User: The site on this bacterial R3H domain-containing protein is mostly helical, with oily side chains lying among polar and charged ones. A binder has to cover the oily ones without stranding polar groups away from water. How does a 77-residue minibinder manage that?

Target: MNKTIQELTEKLLSFAGVSAQVEVIDMGENTYEVNLSTDDETGLLIGFRGENINAIQTVLGIMLKGTTGEWYRLVVNVGDYREKQEEKLKELATQSSDRAVETKEPQPIYNLNAGQRRVVHMFLSERKDVETVSEGVEPERYLVIKHKNTKAK

Starting binder: GKERARRIIRRISELAEAGKMRKEEVRRELARSLVEIAKEGGMEELEELLELIKENFPRAESRSVVLEFAHSLEKNL

Expert: It lays its third and fourth helices against the site, offering both hydrophobic contacts and hydrogen bonds. All the structures and binding changes here are computed predictions, not experimental observations. Each design is compared with the parent sequence, meaning the best one up to that point.

User: Binder Ala70, in helix 4, touches target Ala55. I'm worried A70M might wreck binding. Should I be?

Expert: No, it is predicted to enhance binding, and this design becomes the parent sequence. Met70 reaches target Leu12, Ile56 and Val59, while binder His71 gains a hydrogen bond to target Asn52. The long, flexible side chain probably fills hydrophobic space that alanine leaves empty.

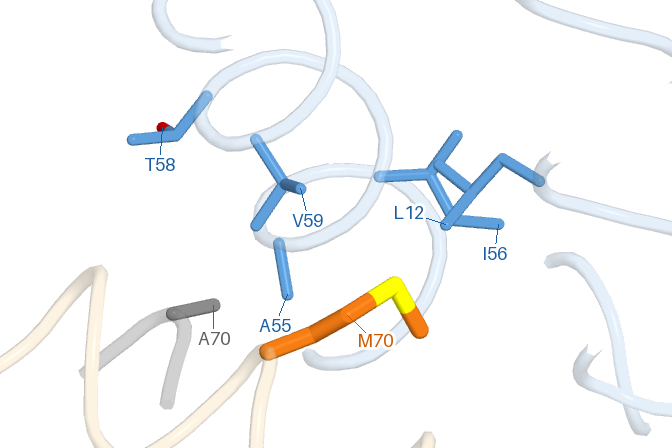
A70M, with the old side chain in gray, the new one in orange, and target Leu12, Ala55, Ile56, Thr58 and Val59 in blue. In every panel, a dashed line is a polar contact in that particular model; the description keeps to bonds found in a majority of the models.

User: Binder Glu47, in helix 3, forms a salt bridge with target Lys11. In helix 4, Arg59 bonds to target Glu41 and the Gly17 backbone, and His71 to target Asn52. Could E47G/R59F/H71L weaken the interaction?

Expert: Yes, it likely weakens it greatly, so the parent sequence stays. The model cannot place this binder with confidence. None of the new side chains can make those polar bonds, and glycine may loosen the helix, but the blame cannot be divided.

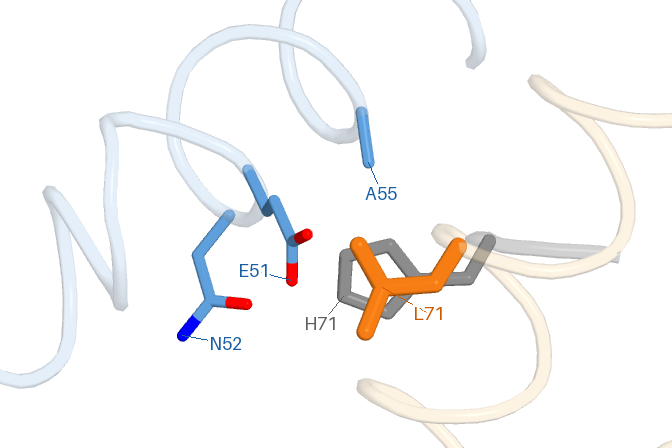
H71L, shown with target Glu51, Asn52 and Ala55.

User: Characterise the binding outcome of R59K, at the binder arginine that links to target Gly17 and Glu41.

Expert: Predicted binding is essentially unchanged, and the substitution is not kept. Lys59 still touches Gly17 but loses the backbone hydrogen bond and the salt bridge. Those bonds seem dispensable, at least while a long, positive side chain remains.

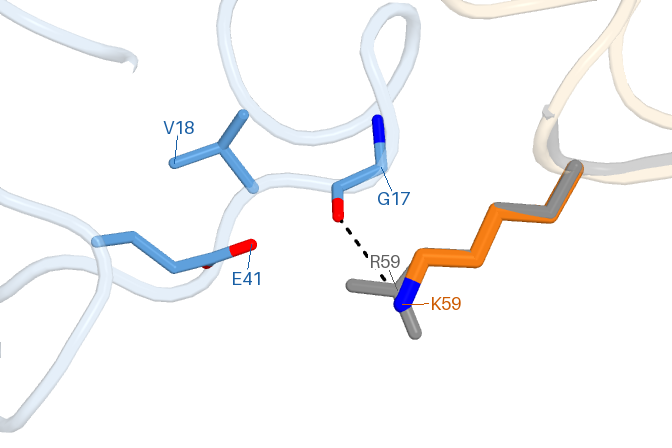
R59K beside target Gly17, Val18 and Glu41.

User: Binder Lys75, in helix 4, has no lasting contact with the target. Is the binder worse after K75R?

Expert: No, it is expected to bind about as well, and the parent sequence stands. Arg75 makes no steady contact either, as suits a like-for-like exchange away from the interface.

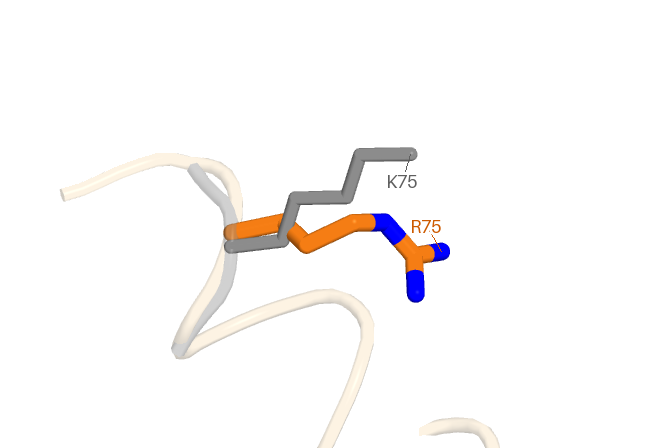
K75R, with no target residue near enough to be drawn.

User: Binder Phe69, in helix 4, rests against target Val59. Should I worry about F69M?

Expert: Yes, binding is predicted to worsen sharply, so Phe69 stays. Met69 has no steady target contact, although binder Leu73 now touches Val59. Hydrophobicity alone appears insufficient here; the broad, rigid ring may cover the valine in a way that a thin chain cannot.

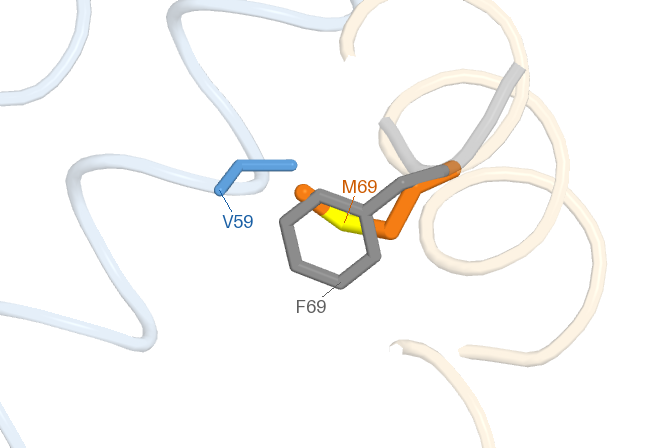
F69M near target Val59.

User: Binder Gly1 makes no steady contact, Glu47 pairs with target Lys11, and Leu77, just past helix 4, touches target Ile62. Could G1S/E47Q/L77N weaken the interaction?

Expert: Unlikely; the model has it strengthening, and all three substitutions enter the parent sequence. Gln47 hydrogen-bonds to Lys11, Asn77 still touches Ile62, and Ser1 stays clear of the target. Binder Leu46 gains contact with target Met63, and Leu73 with target Val59, while binder Lys54 loses its hydrogen bond to target Ser14. Closer hydrophobic packing may explain the gain, but no single substitution can be credited.

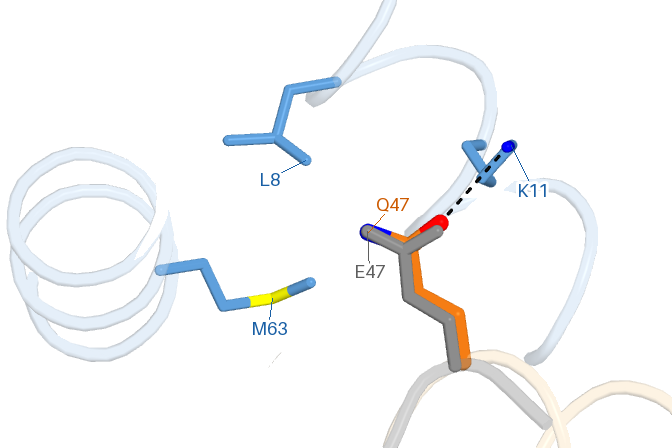
E47Q, shown with target Leu8, Lys11 and Met63.

User: Binder Glu51, in helix 3, touches target Phe15. In helix 4, Val66 meets target Phe15 and Ala16, and Met70 meets target Leu12, Ile56 and Val59. What is the outcome of E51Q/V66F/M70E?

Expert: Predicted binding is severely impaired, and the design is dropped. No reliable arrangement of the complex emerges. Glu70 would put a charge among oily side chains, and Phe66 may be too bulky for the valine's place; either could be responsible.

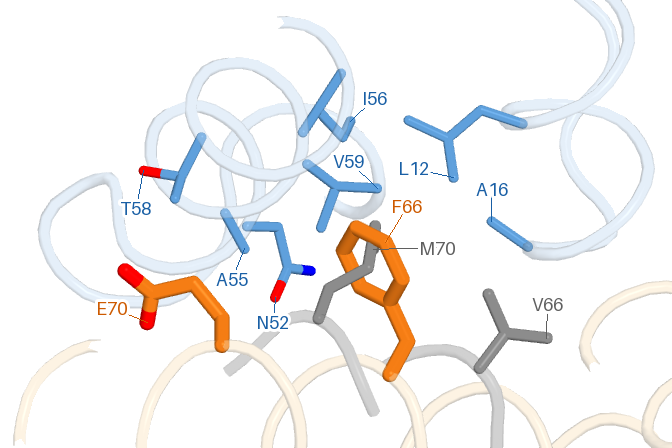
M70E and V66F, with target Leu12, Ala16, Asn52, Ala55, Ile56, Thr58 and Val59.

User: Binder Gln47 hydrogen-bonds to target Lys11. Does Q47M make a worse binder than the parent sequence?

Expert: No, modelled binding is about the same, and Gln47 is retained. Met47 lies against target Lys11, Phe15 and Met63. The added nonpolar contact plausibly makes up for the lost hydrogen bond.

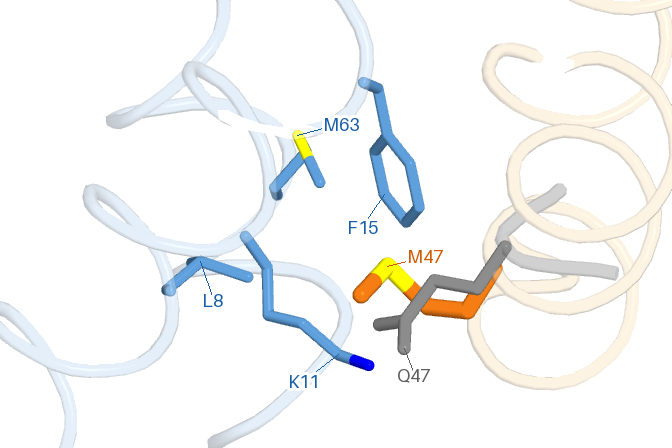
Q47M among target Leu8, Lys11, Phe15 and Met63.

User: Binder Met70 sits in its hydrophobic patch, His71 touches target Glu51, Asn52 and Ala55, and Asn77 touches target Ile62. Might M70K/H71N/N77L wreck binding?

Expert: Yes, predicted binding falls steeply, and the parent sequence stays. The binder's position becomes uncertain. Lysine resembles methionine in length, but burying its charged tip would be costly. That is a plausible cause, though the other substitutions may contribute.

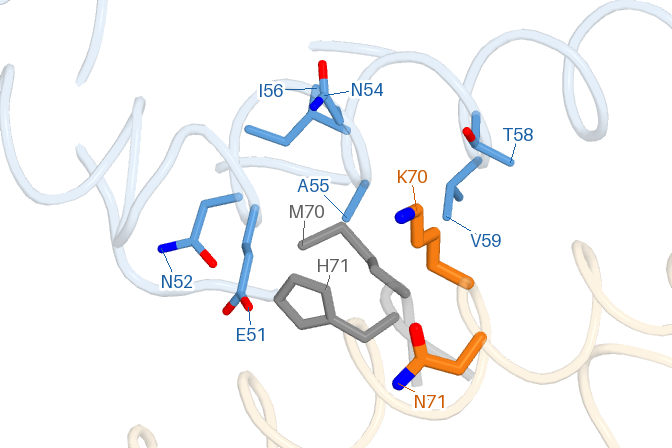
M70K and H71N, with target Glu51, Asn52, Asn54, Ala55, Ile56, Thr58 and Val59.

User: Could F69R, replacing the binder ring that touches target Val59, weaken the interaction?

Expert: Yes, it likely weakens it drastically, and it is not adopted. The model finds no convincing way to seat the binder. Arginine is large but charged, a poor partner for valine. Together with the methionine result, this suggests that the position needs both nonpolar character and the ring's shape.

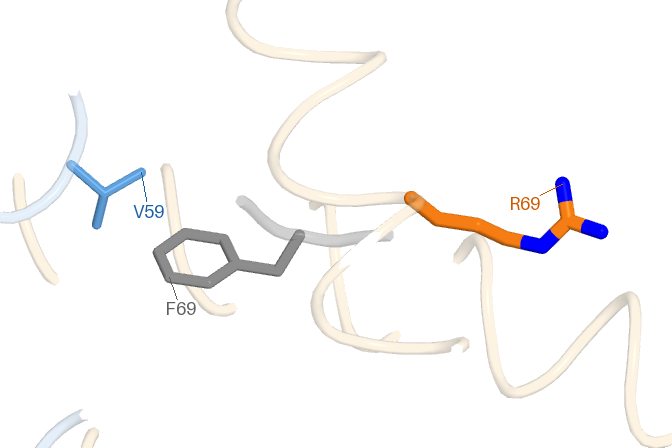
F69R, laid onto the earlier design's pose, near target Val59.

User: Binder Leu67, in helix 4, only grazes target Leu44 and Asn52. Characterise the outcome of L67M.

Expert: Computed binding is about level, so Leu67 remains. Met67 settles against Leu44, and binder Lys54 regains its hydrogen bond to target Ser14, with no clear benefit. One sizeable nonpolar side chain seems to serve as well as the other.

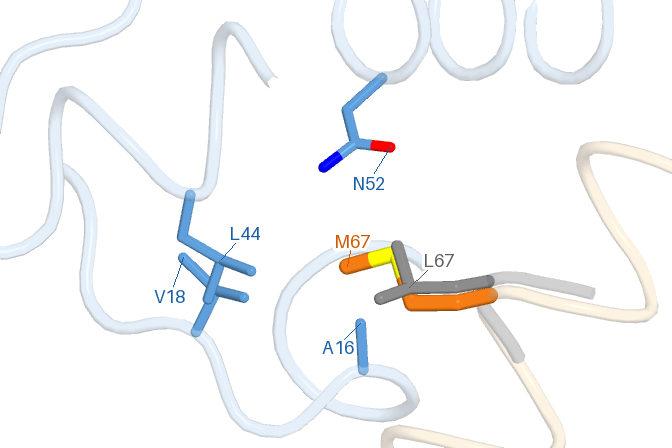
L67M, shown with target Ala16, Val18, Leu44 and Asn52.

User: Is the binder worse with L67S at that same lightly touching leucine?

Expert: Yes, it is predicted to bind far worse, and the parent sequence stands. Ser67 makes no steady contact. Binder Leu46 also leaves target Met63, and Arg59 loses its bonds to target Gly17 and Glu41. Leucine's faint contacts hardly explain such a drop. Since methionine works too, nonpolar bulk here may support the helix or shield the interface from water.

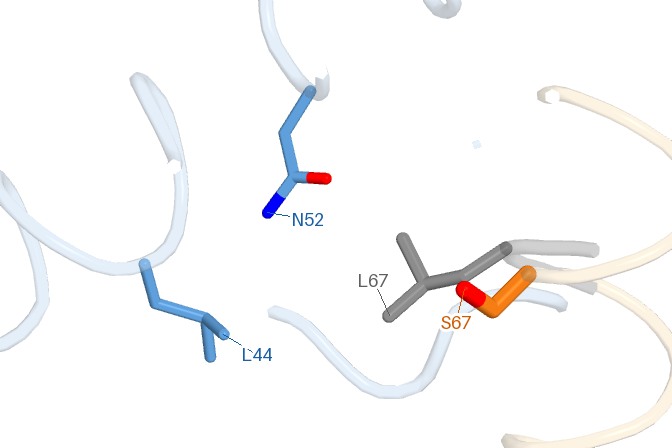
L67S beside target Leu44 and Asn52.

User: Binder Lys54, in helix 3, brushes target Ser14 and Phe15, Arg59 bonds to target Gly17 and Glu41, and Asn77 touches target Ile62. Should K54D/R59K/N77L worry me?

Expert: Yes, binding is predicted to worsen greatly, and none is kept. Asp54 only skims Phe15, Lys59 hydrogen-bonds to the Ser14 backbone, and Leu77 touches Ile62. Binder Arg63, His71 and Leu73 lose packing against target Leu44, Asn52 and Val59, respectively. R59K alone is neutral in an earlier parent sequence, so suspicion falls on the charge reversal at 54, on Leu77, or on the combination.

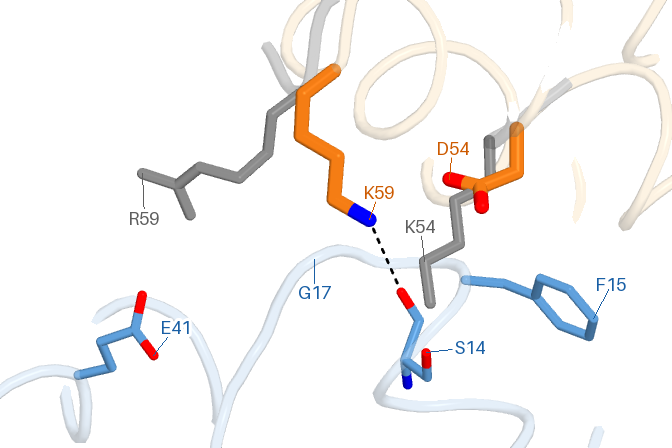
R59K and K54D, with target Ser14, Phe15, Gly17 and Glu41.

User: Binder Leu73, in helix 4, contacts target Val59 and Ile62. Could L73F weaken the interaction?

Expert: Yes, it likely weakens it, so Leu73 stays. Phe73 keeps Ile62 but trades Val59 for target Thr58. Binder Asn77 loses Ile62, and Leu46 loses target Met63. The larger ring probably fits less snugly and nudges the binder out of position.

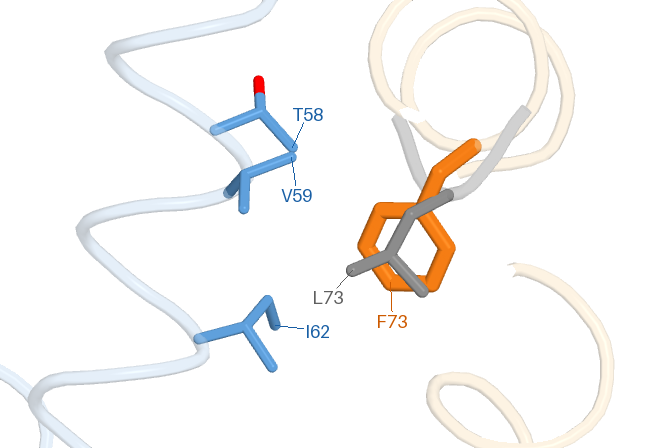
L73F among target Thr58, Val59 and Ile62.

User: Binder Gln47 bonds to target Lys11, Met70 reaches target Leu12, Ile56 and Val59, and Asn77 touches target Ile62. How would you characterise Q47E/M70A/N77L?

Expert: Predicted binding is heavily impaired, and the parent sequence is retained. This restores the starting sequence apart from Ser1. Glu47 regains its salt bridge and Leu77 touches Ile62, but Ala70 reaches only target Ala55. Vacating the hydrophobic patch probably accounts for part of the loss, given what A70M does alone.

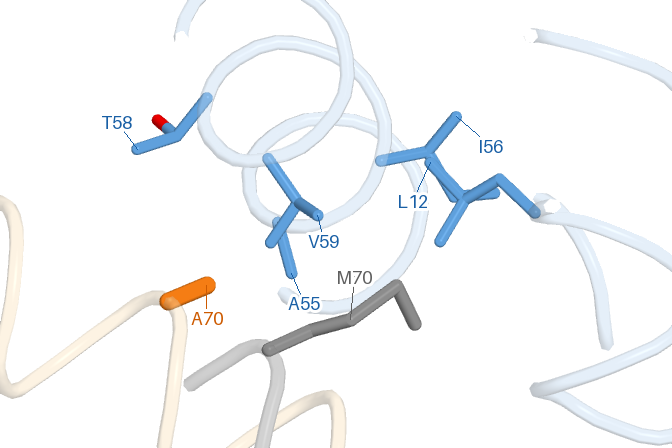
M70A, shown with target Leu12, Ala55, Ile56, Thr58 and Val59.

User: Binder Arg63, in helix 4, hydrogen-bonds to the backbone of target Ala16 and Gly17, pairs with Glu41 and touches Leu44. Is the binder worse after R63M?

Expert: Yes, it is expected to bind much worse, so Arg63 stays. Met63 of the binder merely rests against Ala16. Arginine's charged tip can donate hydrogen bonds to backbone carbonyls while pairing with a carboxylate. Methionine can do neither, which likely unfastens the binder from this target loop.

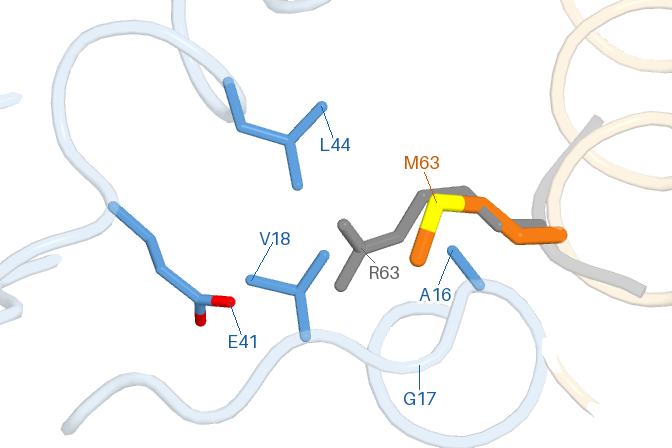
R63M, with target Ala16, Gly17, Val18, Glu41 and Leu44.

User: Binder Glu51 lies against target Phe15. Should I be worried about E51Q alone?

Expert: No, in the model it leaves binding about where it is, and the parent sequence stands. Gln51 keeps the Phe15 contact, so the charge seems unimportant. This points to V66F, M70E or both for the predicted loss with E51Q/V66F/M70E.

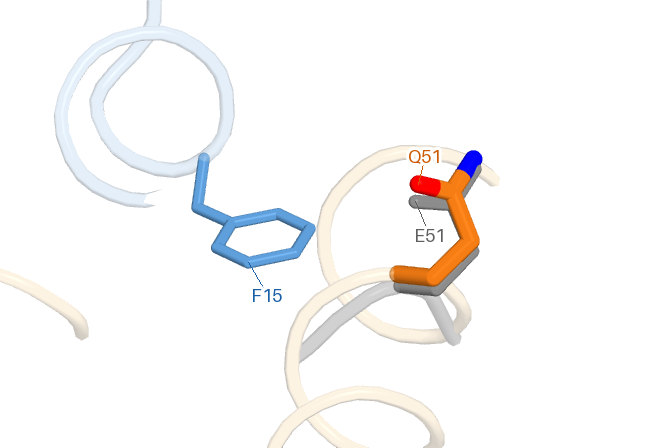
E51Q beside target Phe15.

User: Binder Arg63 bonds to the target loop, Met70 occupies the hydrophobic patch, and Glu74, in helix 4, touches target Ala55 and Thr58. Could R63I/M70Y/E74D weaken the interaction?

Expert: Yes, it likely weakens it severely, and it is not kept. The model gives no trustworthy placement. Isoleucine cannot make arginine's polar bonds, tyrosine may crowd the patch, and aspartate has less reach than glutamate. Losing Arg63 might suffice, so this says little about the other two.

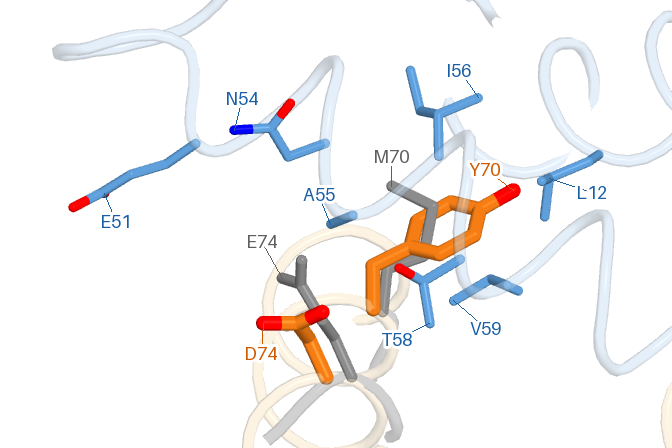
M70Y and E74D, laid onto the earlier design's pose, with target Leu12, Glu51, Asn54, Ala55, Ile56, Thr58 and Val59.

User: Which design is best overall?

Expert: The one carrying G1S/E47Q/A70M/L77N. It is predicted to bind far better than the starting binder, with a confidently modelled interface.

Final binder: SKERARRIIRRISELAEAGKMRKEEVRRELARSLVEIAKEGGMEELQELLELIKENFPRAESRSVVLEFMHSLEKNN

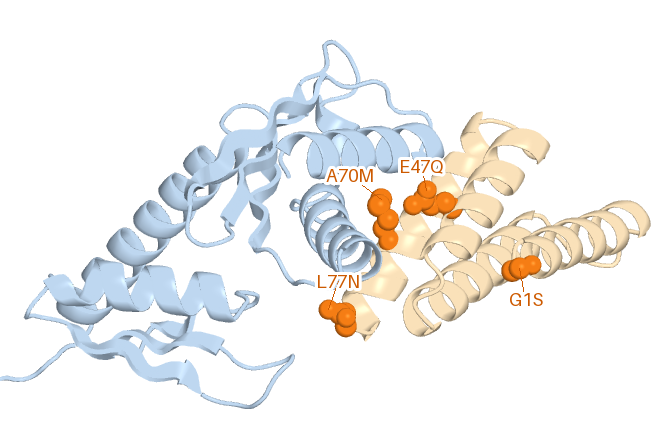
The whole final complex, with the target in pale blue, the binder in pale orange, and side chains that differ from the start as orange spheres.

User: What does this target want from a binder?

Expert: The predictions favor a closely fitted hydrophobic face on helix 4, with a polar anchor beside it. The binder does best with methionine at 70, reaching target Leu12, Ile56 and Val59; phenylalanine at 69, against Val59; and leucine at 73, against Val59 and Ile62. Arginine at 63 secures the target's Ala16 and Gly17 backbone and Glu41. Position 67 needs nonpolar bulk, either leucine or methionine.

The edges are more forgiving: binder position 47 accepts glutamine or methionine, 51 glutamate or glutamine, and 59 and 75 arginine or lysine.

The predictions argue against replacing the ring at 69, enlarging 73 to phenylalanine, putting a small polar residue at 67, or removing arginine's charged tip at 63. They also disfavor alanine at 70 and, on evidence from combined substitutions only, a charge there.